# Side-chain replacements in a minibinder against a DUF4265 protein

The target is a DUF4265 domain-containing protein from Gammaproteobacteria.

Target sequence: MSKIFQRGDYVAIHENPVWRDESDFIIRAYLEENKGRNEWEQLWAKRLDDRRFSLCCIPFFAYNLALGDEVETDGSYVVEGVVRPSGQFTFRIWFGESTRPESKGDVVRQLEAIGASLEWSSDNLLAVSAKGAAQTKEVADYLYSRQNAGDLIYETGRQ

Starting binder sequence: MSKIEKLIEEAKKEGFSEKEIEILKSFLKGKERKEFARFLKSFIKNYPKESSGSSTGKKFSSFFSSKGLKLLKQLQKELEELQ

Here is the predicted structure of the unmutated complex.
Amino acid sequence: MSKIFQRGDYVAIHENPVWRDESDFIIRAYLEENKGRNEWEQLWAKRLDDRRFSLCCIPFFAYNLALGDEVETDGSYVVEGVVRPSGQFTFRIWFGESTRPESKGDVVRQLEAIGASLEWSSDNLLAVSAKGAAQTKEVADYLYSRQNAGDLIYETGRQ
Amino acid sequence: MSKIEKLIEEAKKEGFSEKEIEILKSFLKGKERKEFARFLKSFIKNYPKESSGSSTGKKFSSFFSSKGLKLLKQLQKELEELQ
């Protein structure tokens, strides 16, 4: 196996990272401490040097990270910060459990038509990466209209 | 009636749409309860930004009202206690 897996208490993993074929390493992002235990998101990455990596998945919960960002890690491969932003912008969408598959399909088709990259965390949590200002605006406008109609909730994963 | 069911009843009174209520109800399913709680925590954390409440040209959903956020915070707490 060419990937290095860090053992940890991961609350989020990426079974189908958008850039799977480019990934050769696994790093992690700290999320929070919960009842005395640290919680982590497992991230697929391409190794650039000893402590530098390019993200190959769309973060589901980690903040201020995006697909393609170059990040620096510590010796345990925990992300410490972005050293070179990719220009990608992260959205996360939550659908209700009663949301019809047709409605989810419509959202997926529209986001793909805009040109965004998509990654499912679960049946109802969808991560989205938009590239550049124009595509980011198109995605934001579309998601805002669907949220106002009550079809979904979204957030941007940024402070 | 459970605390969560009472919160959902309060949301109906505060003007959440039928679709918005269905999204809130999704936390009742144990399979995705933890993931939804984590998402909701992130959603609430990002809302208080000053620019997100702009009054010019924007339609404001029930989720962005001060009462909506209060209900979501209470819901998020109840979900964490059930874990």

All structures and binding changes described here are computed predictions, not measurements.

Step 1. The variant carrying F36M and K45P is predicted to associate far less readily than the starting design. Binder Phe36 originally rests against target Trp94, while Lys45 only grazes target Gln159. The variant has no reliable placement. Both losing an aromatic ring and putting proline into helix 3 could contribute.

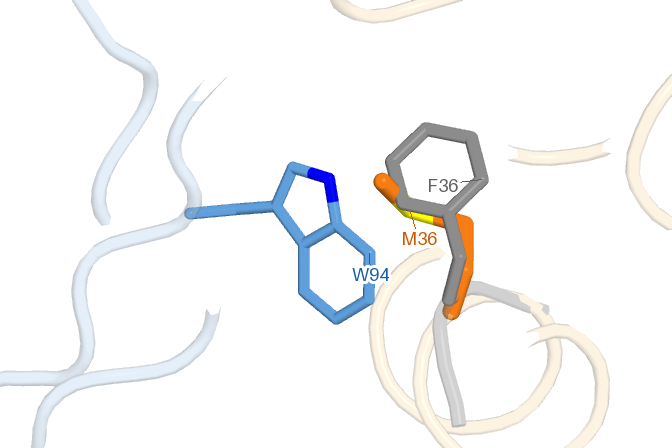
F36M beside target Trp94, with the old side chain gray, the new one orange and target residues blue. Only one of the repeated predictions is pictured each time, with dashes for its possible hydrogen bonds; the discussion ignores those that don't recur across predictions.

Step 2. K19Y with F36I: a much worse predicted binder. Lys19, in binder helix 2, lies against target Gly150 and forms a salt bridge with target Asp151. Tyrosine cannot supply that charge, and isoleucine removes the ring at position 36. The complex is too uncertain to show which loss matters more.

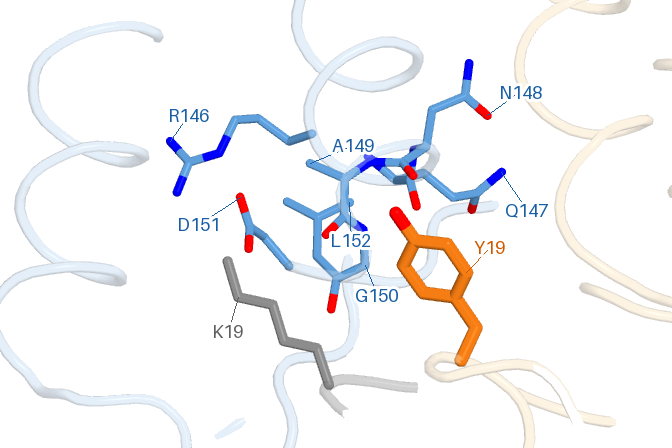
K19Y, overlaid on the earlier design's pose, near target Gly150, Asp151 and Leu152.

Step 3. Introduce N46E and predicted binding declines. Binder Asn46, in helix 3, contacts target Tyr63 and hydrogen-bonds to target Glu155. Glutamate could repel that acidic neighbor, but without a dependable pose this remains conjecture.

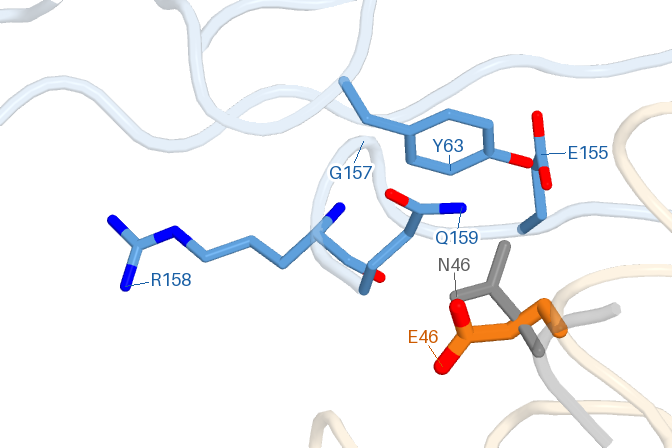
N46E near target Tyr63 and Glu155.

Step 4. The E32N and R38E variant is dropped, as it is expected to bind far worse. Binder Glu32, in a loop, touches target Trp94 and hydrogen-bonds to Asn124, though it lies near the acidic Glu97 and Asp123. Binder Arg38 leans on target Val11 and Phe61 and pairs with Glu39. Reversing its charge plausibly outweighs any relief at position 32, but the new contacts are unresolved.

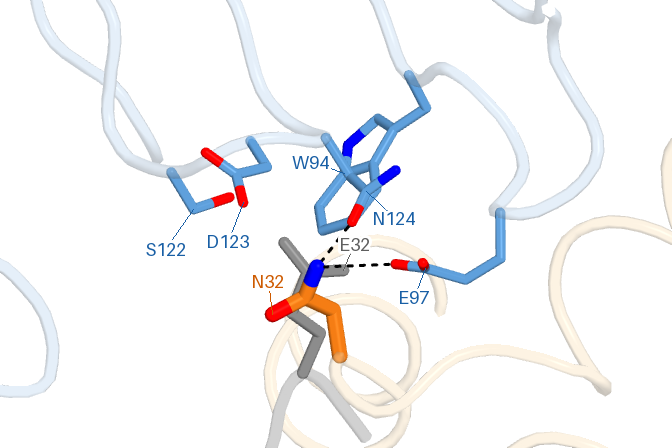
E32N near target Trp94, Glu97, Asp123 and Asn124.

Step 5. With E22N and Y47I, the binder is predicted to associate more readily, and this variant becomes the current lead. In helix 2, Glu22 hydrogen-bonds to target Ser98, whereas Asn22 settles against target Gly96 and Glu97 and bonds to the latter's backbone. A neutral amide may suit this acidic loop better. Binder loop position 47 makes no lasting contact with either side chain, though an indirect contribution remains possible.

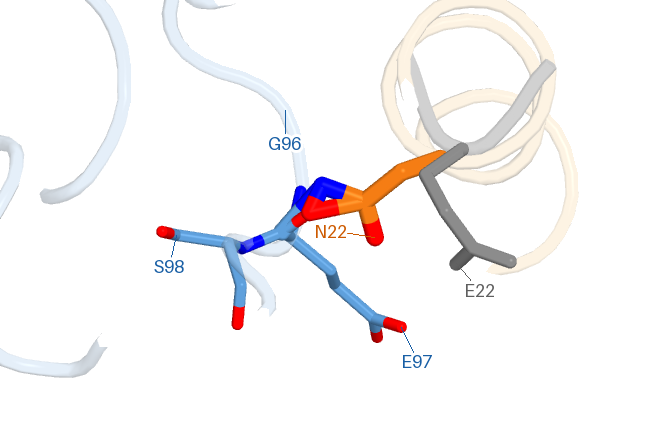
E22N beside target Gly96, Glu97 and Ser98.

Step 6. N46E, now on the current lead: essentially no change in predicted binding. Binder Asn46 hydrogen-bonds to target Glu155, while Glu46 brings a like charge near it but gains hydrogen bonds to target Thr156. These effects may cancel, so the replacement is not kept. The contrast with step 3 shows that an outcome can depend on the surrounding sequence.

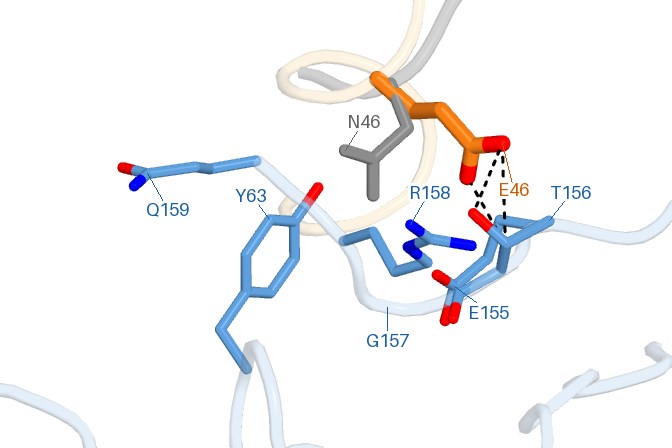
N46E near target Glu155 and Thr156.

Step 7. Introduce K45F and the result is weaker predicted binding. In the current lead, binder Lys45 lies against target Tyr63. Phenylalanine retains that contact and adds target Gln159, while binder Asn22 loses touch with target Gly96. The contacts do not clearly explain the decline.

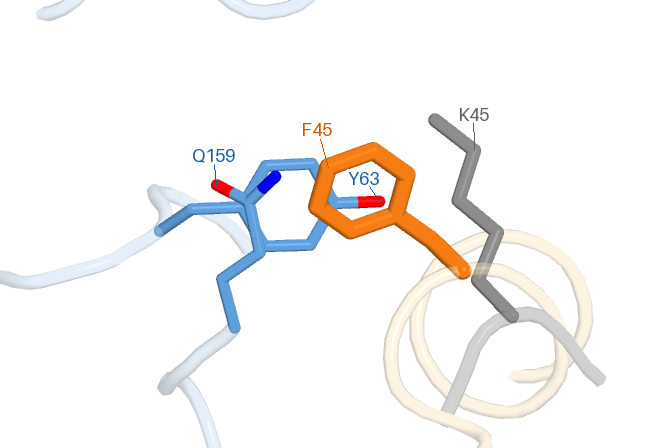
K45F beside target Tyr63 and Gln159.

Step 8. The L40P and K41R variant is set aside, with much poorer binding predicted and no trustworthy pose. Binder Leu40 has no persistent target contact, and Lys41 forms a salt bridge with target Glu32. Arginine preserves the charge, so proline distorting helix 3 is the likelier cause, although neither replacement is tested alone.

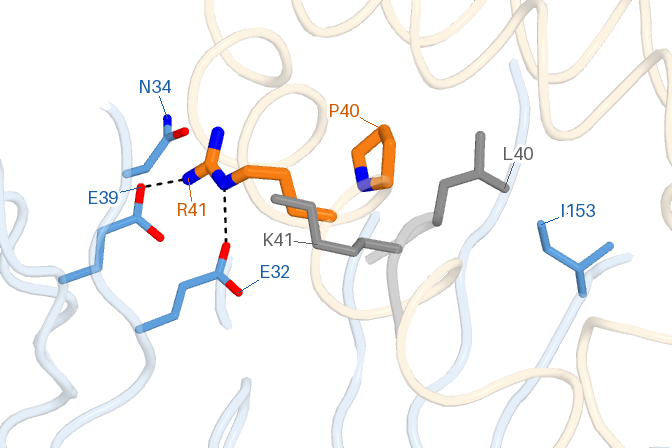
L40P and K41R with target Glu32, Asn34, Glu39 and Ile153.

Step 9. The F36H variant is predicted to associate far less readily than the current lead, and its position on the target is uncertain. This single replacement isolates binder Phe36. Histidine is aromatic but smaller and more polar, which suggests that packing on target Trp94 requires more than just a ring.

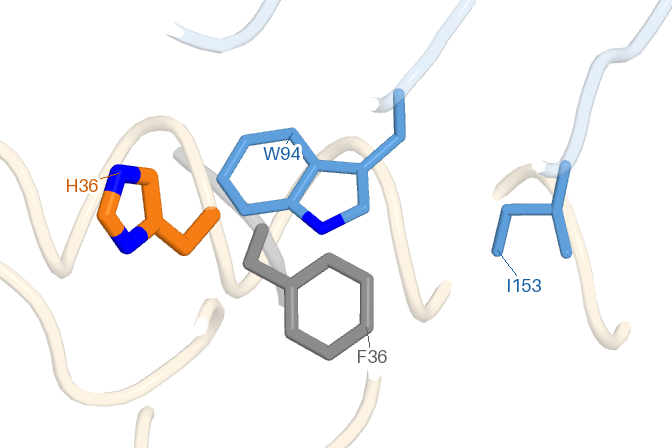
F36H near target Trp94 and Ile153.

Step 10. N46V with K59R: a worse predicted binder. Valine cannot make the side-chain hydrogen bond from binder Asn46 to target Glu155, and only brushes Glu155 and Arg158. In the binder's loop, Lys59 contacts target Asn148, whereas Arg59 finds no steady partner. Either loss could account for the result.

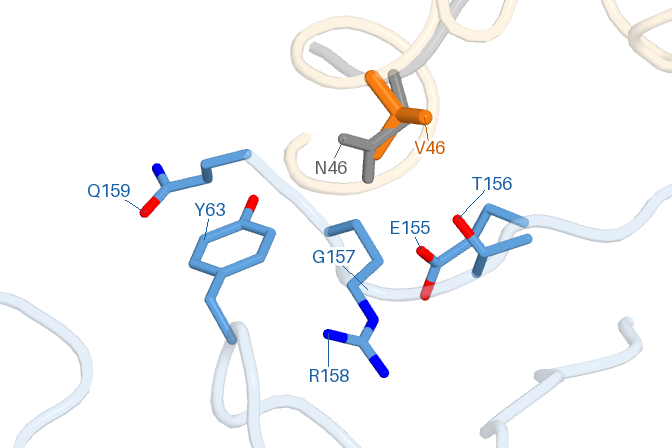
N46V near target Glu155 and Arg158.

Step 11. Introduce F36W and K45Y and predicted binding falls sharply, leaving no reliable pose. The original binder residues, Phe36 and Lys45, rest on target Trp94 and Tyr63, respectively. Tryptophan may be too bulky, though Tyr45 could share the blame. Methionine, isoleucine, histidine and tryptophan at position 36 all accompany large losses, suggesting a close fit for phenylalanine.

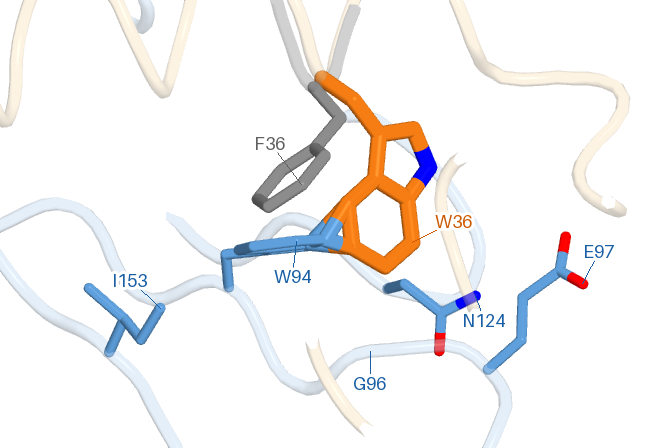
F36W near target Trp94, Asn124 and Ile153.

Step 12. The S42N and F60E variant is kept as the current lead, since it is predicted to bind better. Binder Ser42, in helix 3, hydrogen-bonds to target Tyr63 and Glu155. The longer Asn42 stays against both, bonds to Tyr63 through its own backbone and reaches the backbone of target Phe61. In the binder's loop, Phe60 scarcely meets target Asn148, whereas Glu60 hydrogen-bonds to target Tyr144. Binder Asn46 also gains bonds to target Tyr63 and Thr156. This richer polar network may explain the gain, but neither replacement can be credited alone.

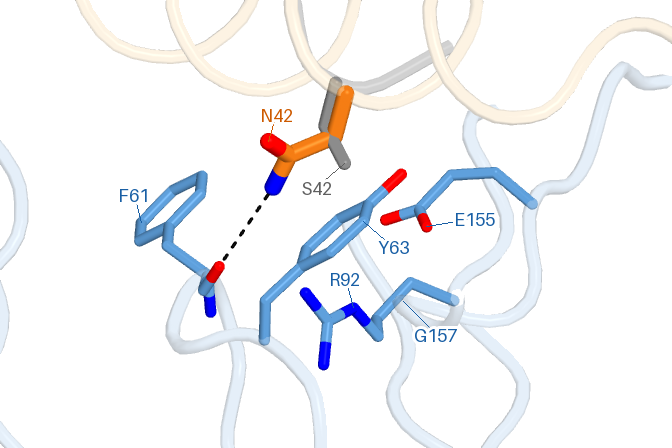
S42N near target Phe61, Tyr63 and Glu155.

Step 13. With N42T and F64H, the binder is predicted to associate about as readily as the current lead, which stands. Thr42 still touches target Tyr63 and Glu155 but lacks the hydrogen bonds of Asn42, and binder residues 45 and 46 lose interactions with Tyr63. In the loop, His64 hydrogen-bonds to target Gln147, against which Phe64 simply rests. A gain there may offset the losses in helix 3.

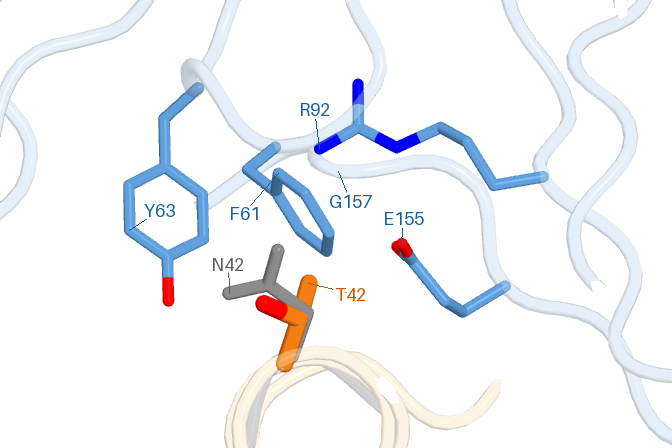
N42T near target Phe61, Tyr63 and Glu155.

Step 14. F64K: a better predicted binder, and the new current lead. Lysine makes only glancing contact with target Gln147, less than phenylalanine does, so direct contacts do not explain the improvement. A polar side chain may simply suit this binder loop better.

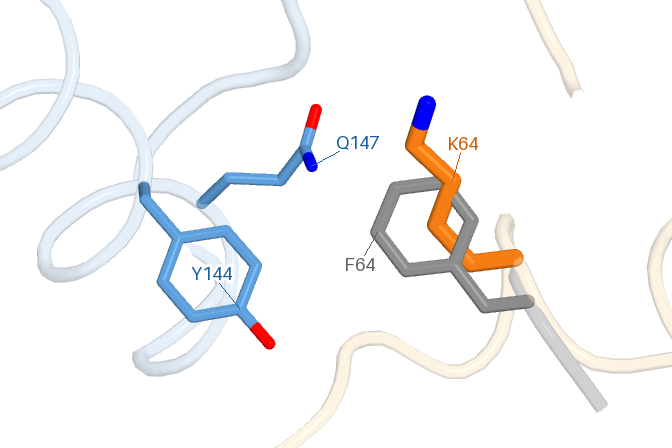
F64K near target Tyr144 and Gln147.

Step 15. Introduce E35W and predicted binding weakens. Binder Glu35, in helix 3, lies against target Phe61, Trp94 and Leu125 and hydrogen-bonds to Ser121 and Ser122. Tryptophan keeps the aromatic neighbors and adds target Ala12, but loses Leu125 and both serines. Binder Asn46 and Gln83 also lose bonds to target Arg158 and Lys35, respectively. Added bulk apparently cannot replace the polar anchoring.

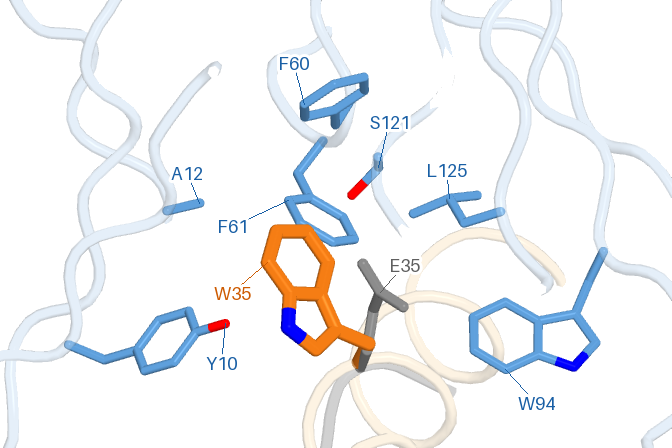
E35W near target Ala12, Phe61, Trp94 and Ser121.

The best design is the lead from step 14, carrying E22N, S42N, Y47I, F60E and F64K. It has a confidently modelled interface and is predicted to bind far better than the starting design.

Final binder sequence: MSKIEKLIEEAKKEGFSEKEINILKSFLKGKERKEFARFLKNFIKNIPKESSGSSTGKKESSFKSSKGLKLLKQLQKELEELQ

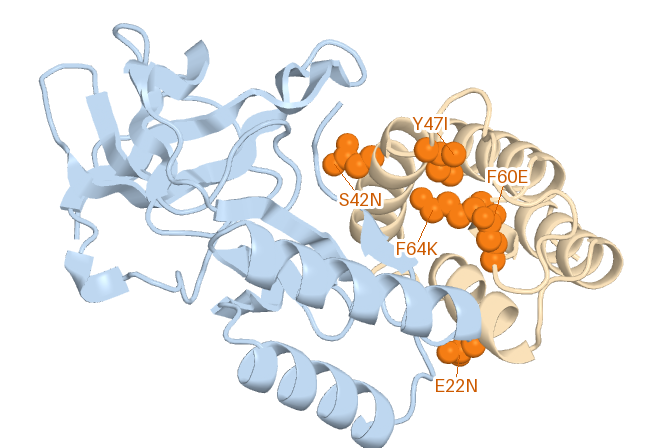
The final complex, with the target pale blue, the binder pale orange and side chains that differ from the start as orange spheres.

Against this target, the predictions favor a nonpolar core with polar edges. Binder Phe36 belongs against target Trp94. Binder Ile23, Phe39, Phe43 and Phe63 converge on target Ile153, although none is varied here. Around this core, the favored design uses binder Glu35 to reach target Ser121 and Ser122, and binder Lys19, Arg38 and Lys41 to pair with target Asp151, Glu39 and Glu32, respectively. Small amides appear to suit binder position 22, beside the target's Glu97–Ser98 loop, and positions 42 and 46, near target Tyr63 and Glu155. Polar residues also appear to suit binder loop positions 60 and 64, though only Lys64 is tested alone, and the bond from Glu60 to target Tyr144 does not persist in the final model.

The predictions disfavor replacing binder Phe36 and placing tryptophan at position 35 or phenylalanine at 45. On the less direct evidence of paired replacements, they also discourage proline within helix 3 and removal of the positive charges that meet the target's acidic residues.